The target is a PadR family transcriptional regulator from Dactylosporangium.

Target sequence: MTTDDPPALSTAGLHVLLALGDGPRHGYAIMQAVAAESAGTVQLGPTTLYRTLRTLHDAGLVSEIAHDDPAGDARRRYYQITDAGRRAAGAQLRRLQTLIDIARTKRLIHPGLA

Starting nanobody, numbered sequentially rather than by an antibody scheme: QVQLVESGGGLAQAGGSLRLSCAASGRDFRILNMAWFRQPPGKEREFVAAGRRSDGSKYYADSVKGRFTISRDNAKNTVYLQMNSLKPEDTAVYYCAALVLSLGPRGRASLYWGQGTQVTVSS

Backbone model:
């Protein structure tokens, strides 16, 4: 087992990183992508979203991009996944794949899942 | 590539019902998740309901739970939103979203959006 695996991500954290996998998004777009990609099982409100983004940012897993519209108080901040964020998401997903394999062995998951 | 087309919007009275449809078209694809969002006047787009292909599970926003029902017809690649007990607060443009797996040699999962259908609920 590697000694330098990234720490485990929360469910919200993993979904936020996945939502940023195809490019930067502002906060509302992240919430929408998370809800759609999780089929509604993860529905982030603004408070939870921005707390999650702060945690990911402090850990170096996301960064902010300045919005190019100087005209308004409601400037949108865009977020992007970093290389460290991609590695953390990948490590978490590999850990989840191991759990899926175990679950199939214990018959918690039907083998013909489609 | 996949196209999503919503239909079934229109004007309803408070307490009434409407049924929205979202048809997916394209070639060599599989819909993994299907979701409905809405954008009320002057507000951001918000989650309404979603369904997952793999286990048939369904999830709803609290504001519509018990009133709206999502369903799908896999043979027609169509998802439905049955909206009962409508309220003026349900007035919005309703959008269909789908997580779609392309089955070609470069298969990937992508999120697609429809163009929206207007629902207006009067008092």
């Amino acid at each position: 087992m590697t000694t330098d695996d990234p720490p485990a991500l929360s469910t919200a954290g993993l979904h936020v990183l996945l939502a940023l996998g195809d490019g930067p998004r502002h906060g509302y777009a992240i919430m929408q992508a998370v809800a759609a990609e999780s089929a509604g099982t993860v529905q982030l409100g603004p408070t939870t979203l921005y707390r999650t983004l702060r945690t990911l940012h402090d850990a170096g897993l996301v960064s902010e991009i300045a919005h190019d519209d100087p005209a308004g108080d409601a400037r949108r901040r865009y977020y992007q996944i970093t290389d460290a964020g991609r590695r953390a998401a990948g490590a978490q997903l590999r850990r989840l794949q191991t759990l899926i394999d175990i679950a199939r062995t214990k018959r918690l998951i039907h083998p013909g899942l489609a | 590539q996949v196209q999503l087309v919503e239909s079934g919007g229109g004007l309803a009275q408070a307490g009434g019902s409407l049924r929205l449809s979202c048809a997916a078209s394209g070639r060599d694809f599989r819909i993994l998740n299907m979701a409905w969002f809405r954008q009320p006047p002057g507000k951001e787009r918000e989650f309404v309901a979603a369904g997952r292909r793999s286990d048939g599970s369904k999830y709803y926003a609290d504001s519509v739970k018990g009133r709206f029902t999502i369903s799908r017809d896999n043979a027609k690649n169509t998802v439905y939103l049955q909206m009962n007990s409508l309220k003026p607060e349900d007035t919005a443009v309703y959008y269909c979203a789908a997580l779609v797996l392309s089955l070609g040699p470069r298969g990937r999962a992508s999120l697609y959006w429809g163009q929206g259908t207007q629902v207006t609920v009067s008092s």

Every structure and outcome described here is computed, not measured.

## Candidate 1: position 51

We change binder glycine 51 to serine, at a CDR2 position that only grazes target Ala39. Against the reference, which is the best design so far and for now the starting one, the computed outcome is strongly negative for binding. The variant has no reliable placement on the target. With so little contact involved, the loop may depend on glycine's small size or backbone freedom.

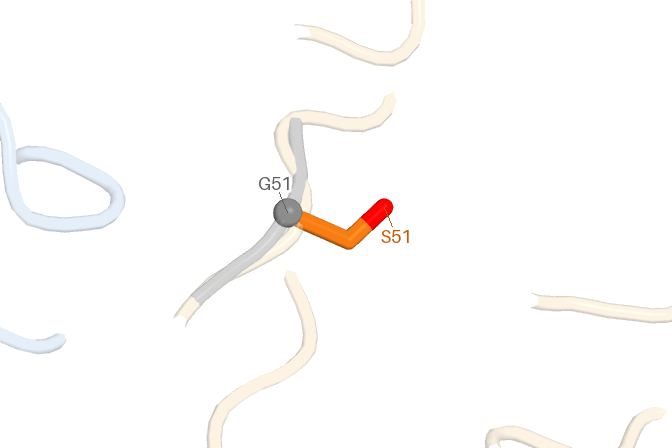
Glycine 51 to serine, overlaid on the reference pose; close-ups show the old side chain in gray, the new one in orange and any nearby target residues in blue. Dashes in these pictures mark polar contacts in a single prediction; the text counts only contacts that most of the models share.

## Candidate 2: position 54

Here CDR2 takes serine 54 to leucine. The serine just brushes Leu113 and Ala114 at the target's C-terminus. The model predicts impaired binding, so the serine stays. Leucine finds no lasting contact, and probably leaves a greasy side chain exposed where a polar one was comfortable.

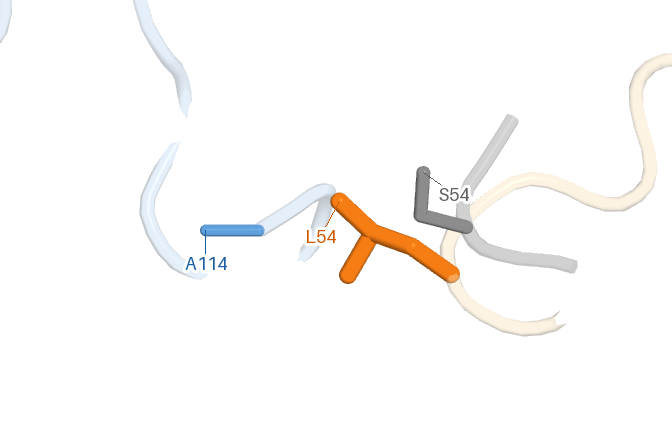
Serine 54 to leucine, with target Ala114.

## Candidate 3: position 50

This candidate changes alanine 50 to leucine in CDR2, where the alanine methyl rests against target Ala39. The predicted interaction suffers badly, and no convincing complex forms. Two alanines in contact leave little spare room, so leucine likely pushes the surfaces apart.

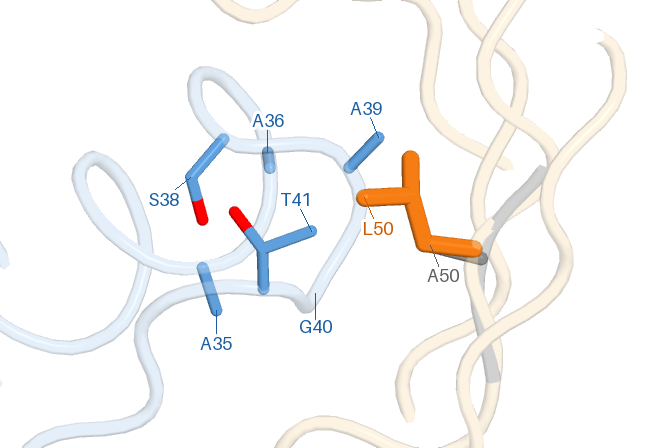
Alanine 50 to leucine, overlaid on the reference pose, with target Ala35, Ala36 and Ser38 through Thr41.

## Candidate 4: positions 52, 54, 59 and 99

The binder changes are arginine 52 to serine, serine 54 to alanine, tyrosine 59 to glutamine and leucine 99 to glutamate. On the target, the arginine meets Ala39, the serine skims the C-terminus, the tyrosine covers Gly40 and Thr41, and the leucine lies against Glu37. Once these changes are in the sequence, predicted affinity is far lower, with no dependable pose. Placing a glutamate beside target Glu37 could cause repulsion, but we cannot separate that from the other changes.

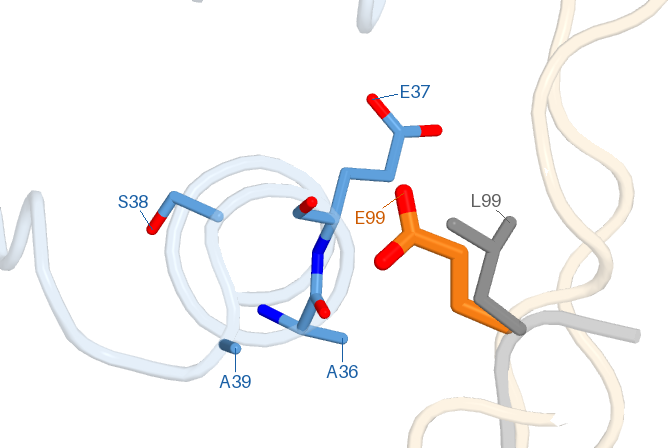
Leucine 99 to glutamate, overlaid on the reference pose, with target Ala36 through Ala39.

## Candidate 5: position 111

In CDR3 we change leucine 111 to methionine. The leucine sits on Ala33 and Ala36 of the target helix. This probably impairs binding, according to the prediction, and is dropped. Methionine keeps target Ala36 but trades Ala33 for Glu37, which suggests that a compact, branched side chain suits the alanine patch better.

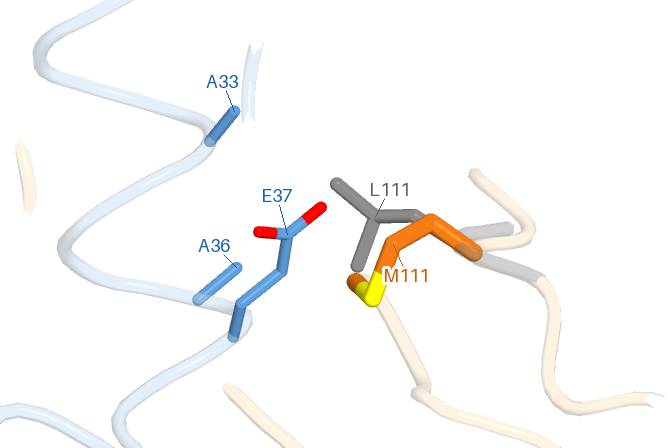
Leucine 111 to methionine, with target Ala33, Ala36 and Glu37.

## Candidate 6: position 52

Next is arginine 52 to asparagine, replacing a CDR2 side chain that leans on target Ala39. For the modelled complex, this is a strongly affinity-reducing change. The pose becomes uncertain, so there are no new contacts to read. Asparagine may lack the nonpolar reach of the arginine stem.

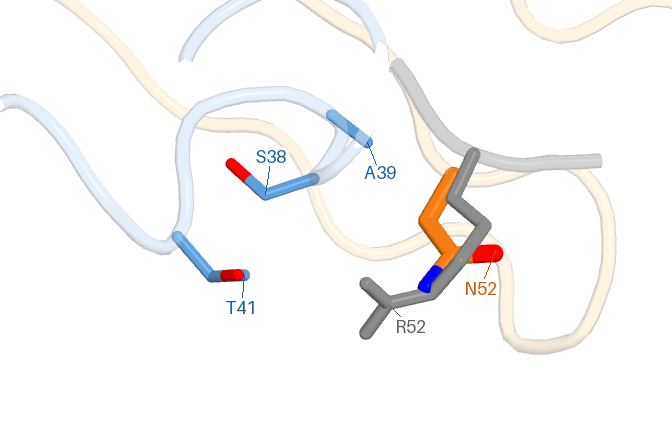
Arginine 52 to asparagine, overlaid on the reference pose, with target Ser38, Ala39 and Thr41.

## Candidate 7: position 59

We change tyrosine 59 to tryptophan in CDR2, where the ring lies over Gly40 and Thr41 in the target loop. Relative to the reference, the computed effect on binding is sharply negative, and the binder finds no clear position. The larger indole may not fit so close to the target's backbone.

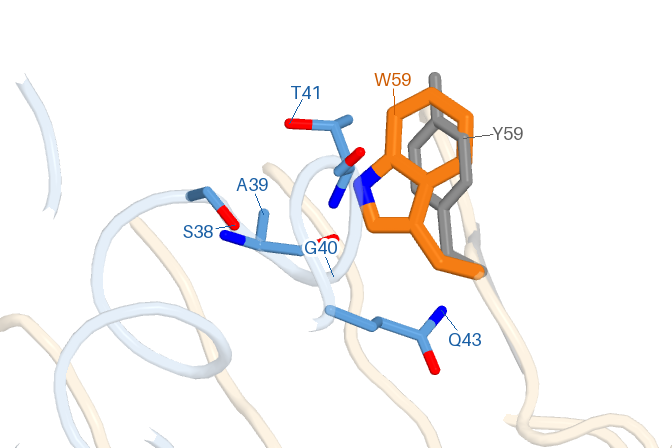
Tyrosine 59 to tryptophan, overlaid on the reference pose, with target Ser38 through Thr41 and Gln43.

## Candidate 8: position 111

This time we change binder leucine 111 to tyrosine, over target Ala33 and Ala36. The model returns severely impaired binding and no trustworthy pose. A long, rigid ring is likely too much for the space against the helix.

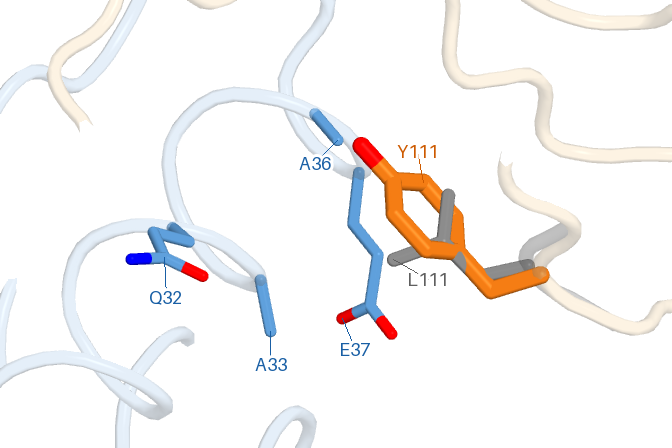
Leucine 111 to tyrosine, overlaid on the reference pose, with target Gln32, Ala33, Ala36 and Glu37.

## Candidate 9: position 51

The change is binder glycine 51 to aspartate, at the residue that scarcely reaches target Ala39. The computed interaction suffers greatly, leaving the arrangement unresolved. Serine behaves the same way, so the trouble is plausibly the presence of a side chain more than its charge.

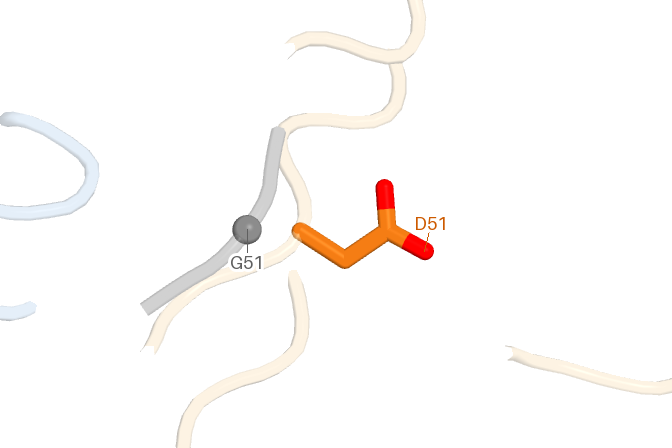
Glycine 51 to aspartate, with no target residue near enough to draw.

## Candidate 10: positions 33, 52, 59 and 99

Here we combine asparagine 33 to serine, arginine 52 to threonine, tyrosine 59 to serine and leucine 99 to aspartate. Asn33, in CDR1, hydrogen bonds to the backbone of target Ala36 and Glu37 and touches Ala39. The other three cover target Glu37 and Ala39 through Thr41. With all four changes in place, predicted affinity is much lower, and no pose is well defined. Shortening so many contact residues may strip the grip on the helix end, though no single change can be blamed.

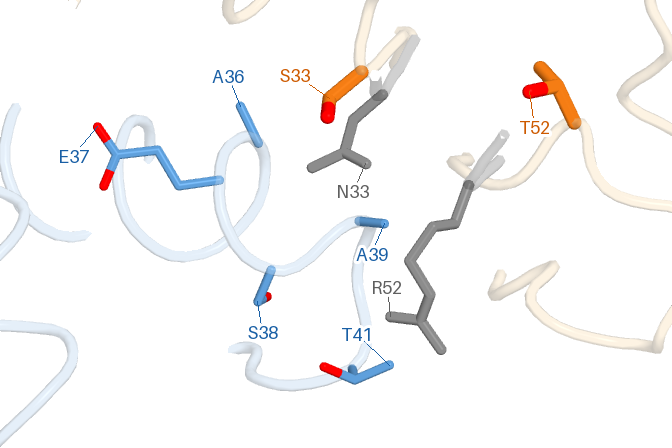
Asparagine 33 to serine and arginine 52 to threonine, overlaid on the reference pose, with target Ala36 through Ala39 and Thr41.

## Candidate 11: position 59

Now tyrosine 59 to serine comes alone, removing the binder's ring from target Gly40 and Thr41. It is predicted to improve binding, and this candidate becomes the reference. Ser59 still touches target Gly40 and hydrogen bonds to the backbone of Ala39, while binder Arg45 loses its backbone hydrogen bond to target Gln32. A small polar group apparently suits the loop's exposed main chain. The same change is present in candidate 10, which shows how a group can hide a useful member.

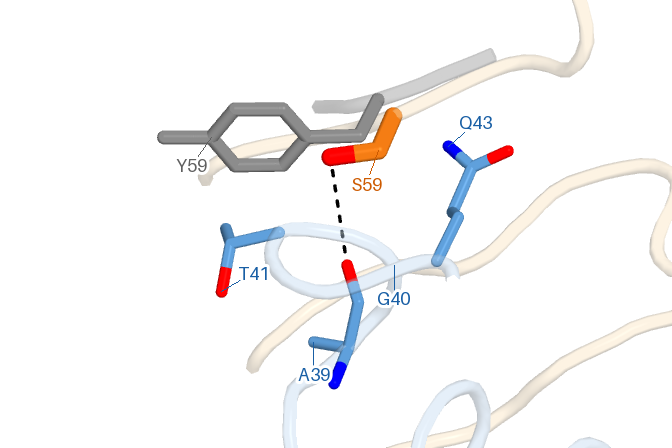
Tyrosine 59 to serine, with target Ala39, Gly40, Thr41 and Gln43.

## Candidate 12: positions 51, 52, 59 and 99

We change glycine 51 to isoleucine, arginine 52 to phenylalanine, serine 59 to valine and leucine 99 to glutamate. The first three surround target Ala39, with binder Arg52 now also bonding to the backbone of target Ser38, and the leucine meets target Glu37. In the modelled complex the set is heavily affinity-reducing, with no credible pose. Losing Gly51 is a suspect, but so are the added charge and the removal of two hydrogen-bonding side chains.

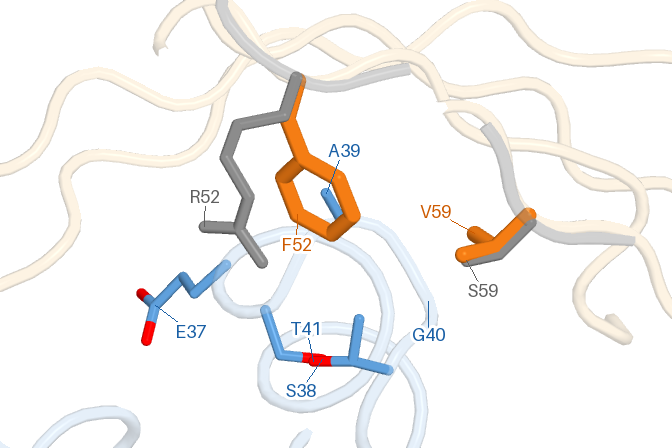
Arginine 52 to phenylalanine and serine 59 to valine, overlaid on the reference pose, with target Glu37 through Thr41.

## Candidate 13: position 109

In CDR3, alanine 109 to asparagine alters a residue that only grazes target Asp22. Computed against the reference, the outcome is about flat for binding, so alanine stays. Asparagine makes the same glancing contact, probably too peripheral to matter. The backbone of binder Tyr60 gains a hydrogen bond to target Gln43, without evident benefit.

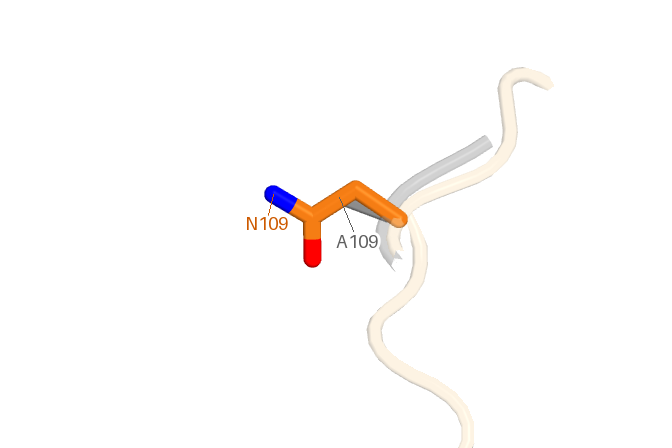
Alanine 109 to asparagine, with no target residue near enough to draw.

## Candidate 14: position 107

We change glycine 107 to proline, at a CDR3 position with no stable target contact. The model predicts improved binding, and the proline joins Ser59 in the reference. It makes no lasting contact either, although binder Arg45 regains its backbone hydrogen bond to target Gln32. Proline restricts the main chain, so it may hold CDR3 in a favorable shape.

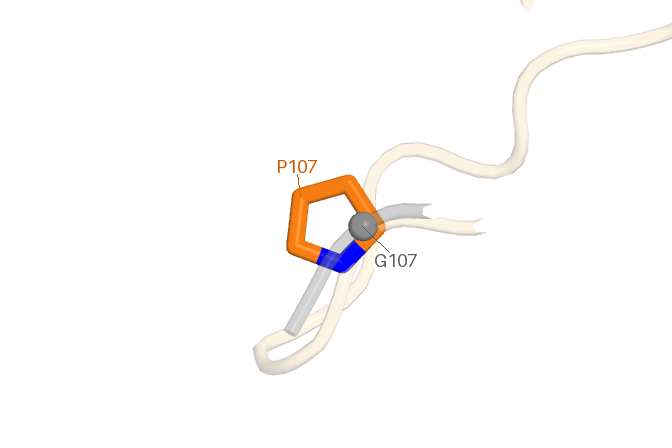
Glycine 107 to proline, with no target residue in drawing range.

## Candidate 15: position 53

This candidate changes arginine 53 to tryptophan in CDR2, where the arginine has no regular partner on the target. The predicted interaction is essentially unaffected, and the reference stands. Tryptophan finds no partner either, which may explain the tolerance. Neighboring Arg52 loses its hydrogen bond to target Ser38 at little apparent cost.

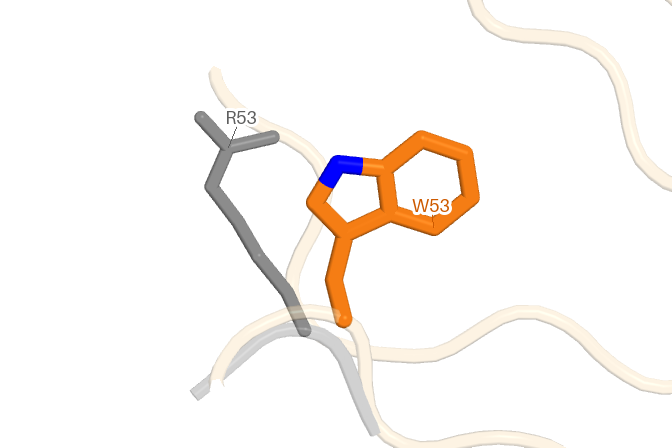
Arginine 53 to tryptophan, with no target residue close enough to show.

## Candidate 16: positions 50, 52, 59 and 111

The binder changes are alanine 50 to valine, arginine 52 to leucine, serine 59 to tyrosine and leucine 111 to isoleucine. The first three hold target Ser38 through Gly40, and the fourth covers Ala33 and Ala36. Once they are made, expected affinity is far lower, and the binder cannot be placed reliably. Crowding at position 50 would echo candidate 3, and tyrosine undoes the gain of candidate 11, but the effects are not separable.

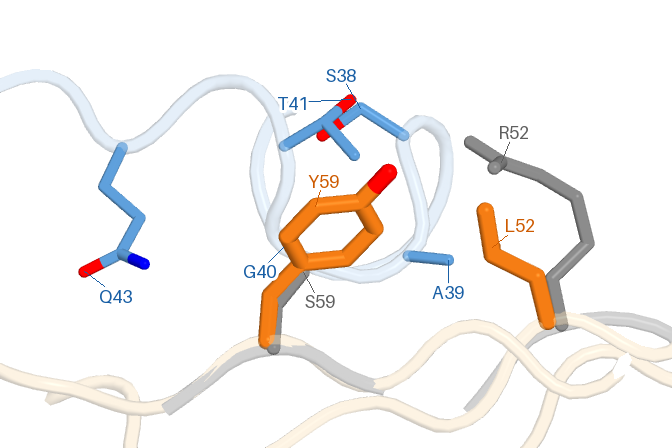
Serine 59 to tyrosine and arginine 52 to leucine, overlaid on the reference pose, with target Ser38 through Thr41 and Gln43.

## Candidate 17: position 58

We change lysine 58 to threonine, at a CDR2 residue with no persistent target contact. This probably makes no real difference to modelled binding, and lysine is kept. Threonine also stays clear of the target, so the position appears to lie outside the interface despite adjoining binder Ser59.

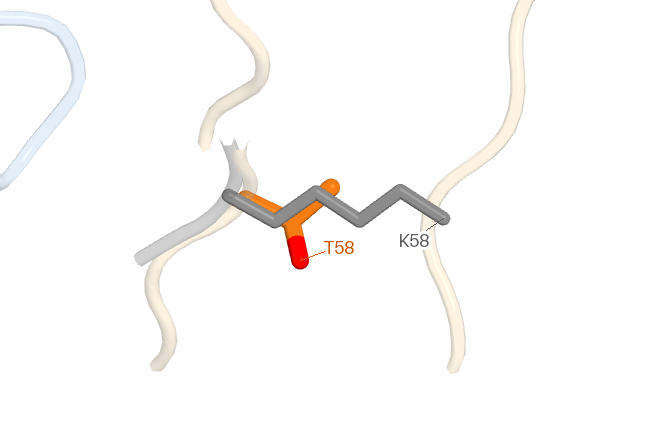
Lysine 58 to threonine, with no target residue near enough to draw.

## Candidate 18: positions 53, 59, 99 and 111

Here we combine arginine 53 to tryptophan, serine 59 to histidine, leucine 99 to isoleucine and leucine 111 to isoleucine. The arginine has no steady partner, the serine engages target Ala39 and Gly40, and the leucines cover target Glu37, Ala33 and Ala36. For the predicted complex this set is affinity-enhancing, and it becomes the reference.

Binder His59 lies against target Gly40 and Thr41, Ile99 reaches target Ala36 as well as Glu37, and Ile111 rests on target Ala33. Binder Arg45 adds a hydrogen bond to target Gln32, and binder Arg108 forms a salt bridge with target Asp22, while binder Arg52 lets go of target Ser38 and Ala39. The isoleucines may reseat CDR3 along the helix, but no one change can take the credit.

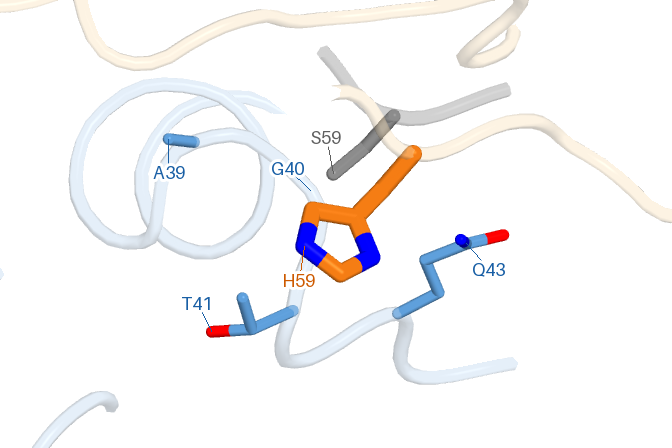
Serine 59 to histidine, with target Ala39, Gly40, Thr41 and Gln43.

## Candidate 19: position 111

We change binder isoleucine 111 to asparagine, where it rests on target Ala33. Against the reference, the computed outcome is negative for binding, so isoleucine stays. Asparagine only skims target Ala33 and Ala36, and the binder loses both the new Arg45 hydrogen bond and the Arg108 salt bridge. An amide is a poor match for methyl groups, and nonpolar packing here seems to support those polar contacts.

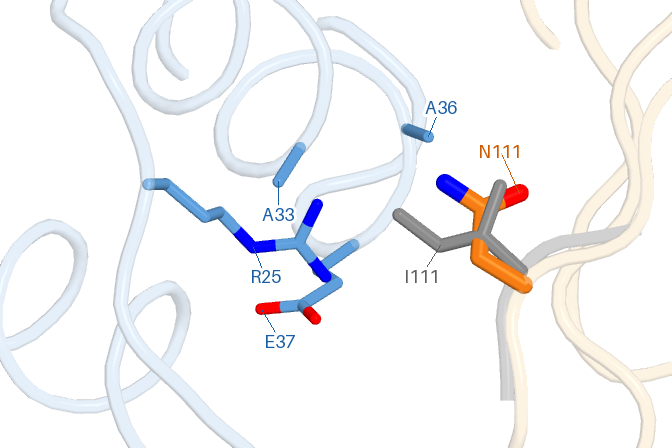
Isoleucine 111 to asparagine, with target Arg25, Ala33, Ala36 and Glu37.

## The resulting design

Candidate 18 is the best overall, with a confidently modelled interface and far better predicted binding than the start. It differs from the start in carrying Trp53, His59, Ile99, Pro107 and Ile111.

Final sequence: QVQLVESGGGLAQAGGSLRLSCAASGRDFRILNMAWFRQPPGKEREFVAAGRWSDGSKHYADSVKGRFTISRDNAKNTVYLQMNSLKPEDTAVYYCAAIVLSLGPRPRASIYWGQGTQVTVSS

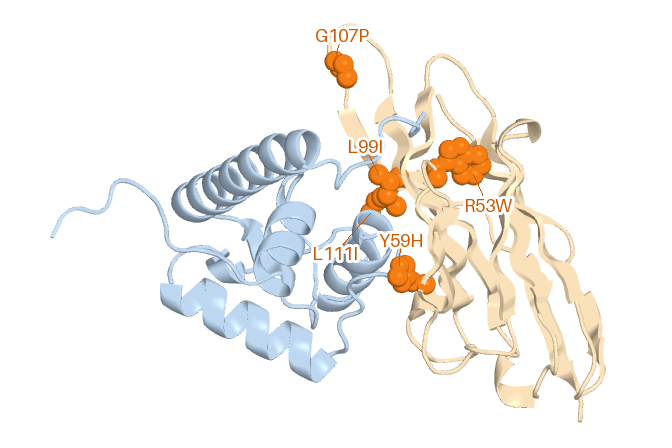
The whole final complex, with the target pale blue, the binder pale orange and the side chains that differ from the start as orange spheres.

## What this target wants

The predictions favor a close fit to the target's alanine-rich helix, from Gln32 to Ser38, and the loop that follows. The binder's framework supplies much of it: Phe37, Arg45 and Trp113 gather around target Gln32, Phe47 covers target Ala35, Gly40 and Gln43, and Glu44 touches target Tyr28 and pairs with Arg76. Binder Asn33 bonds to the backbone at the helix end, and binder Arg108 pairs with target Asp22. None of these is varied alone, so their importance is inferred from the structure.

Among the varied binder positions, the predictions favor branched aliphatic side chains at 99 and 111, alanine at 50, glycine at 51 and proline at 107. At 59 they favor serine over tyrosine, or histidine in the final combination. Arginine is the safest choice at 52, although it has no steady contact in the final complex. Positions 53, 58 and 109 tolerate the one substitution each receives.

The predictions argue against bulk at 50, serine or aspartate at 51, asparagine at 52, leucine at 54, tryptophan at 59, and methionine, tyrosine or asparagine at 111. Acidic residues at 99, beside target Glu37, also look best avoided, though they appear only alongside other changes.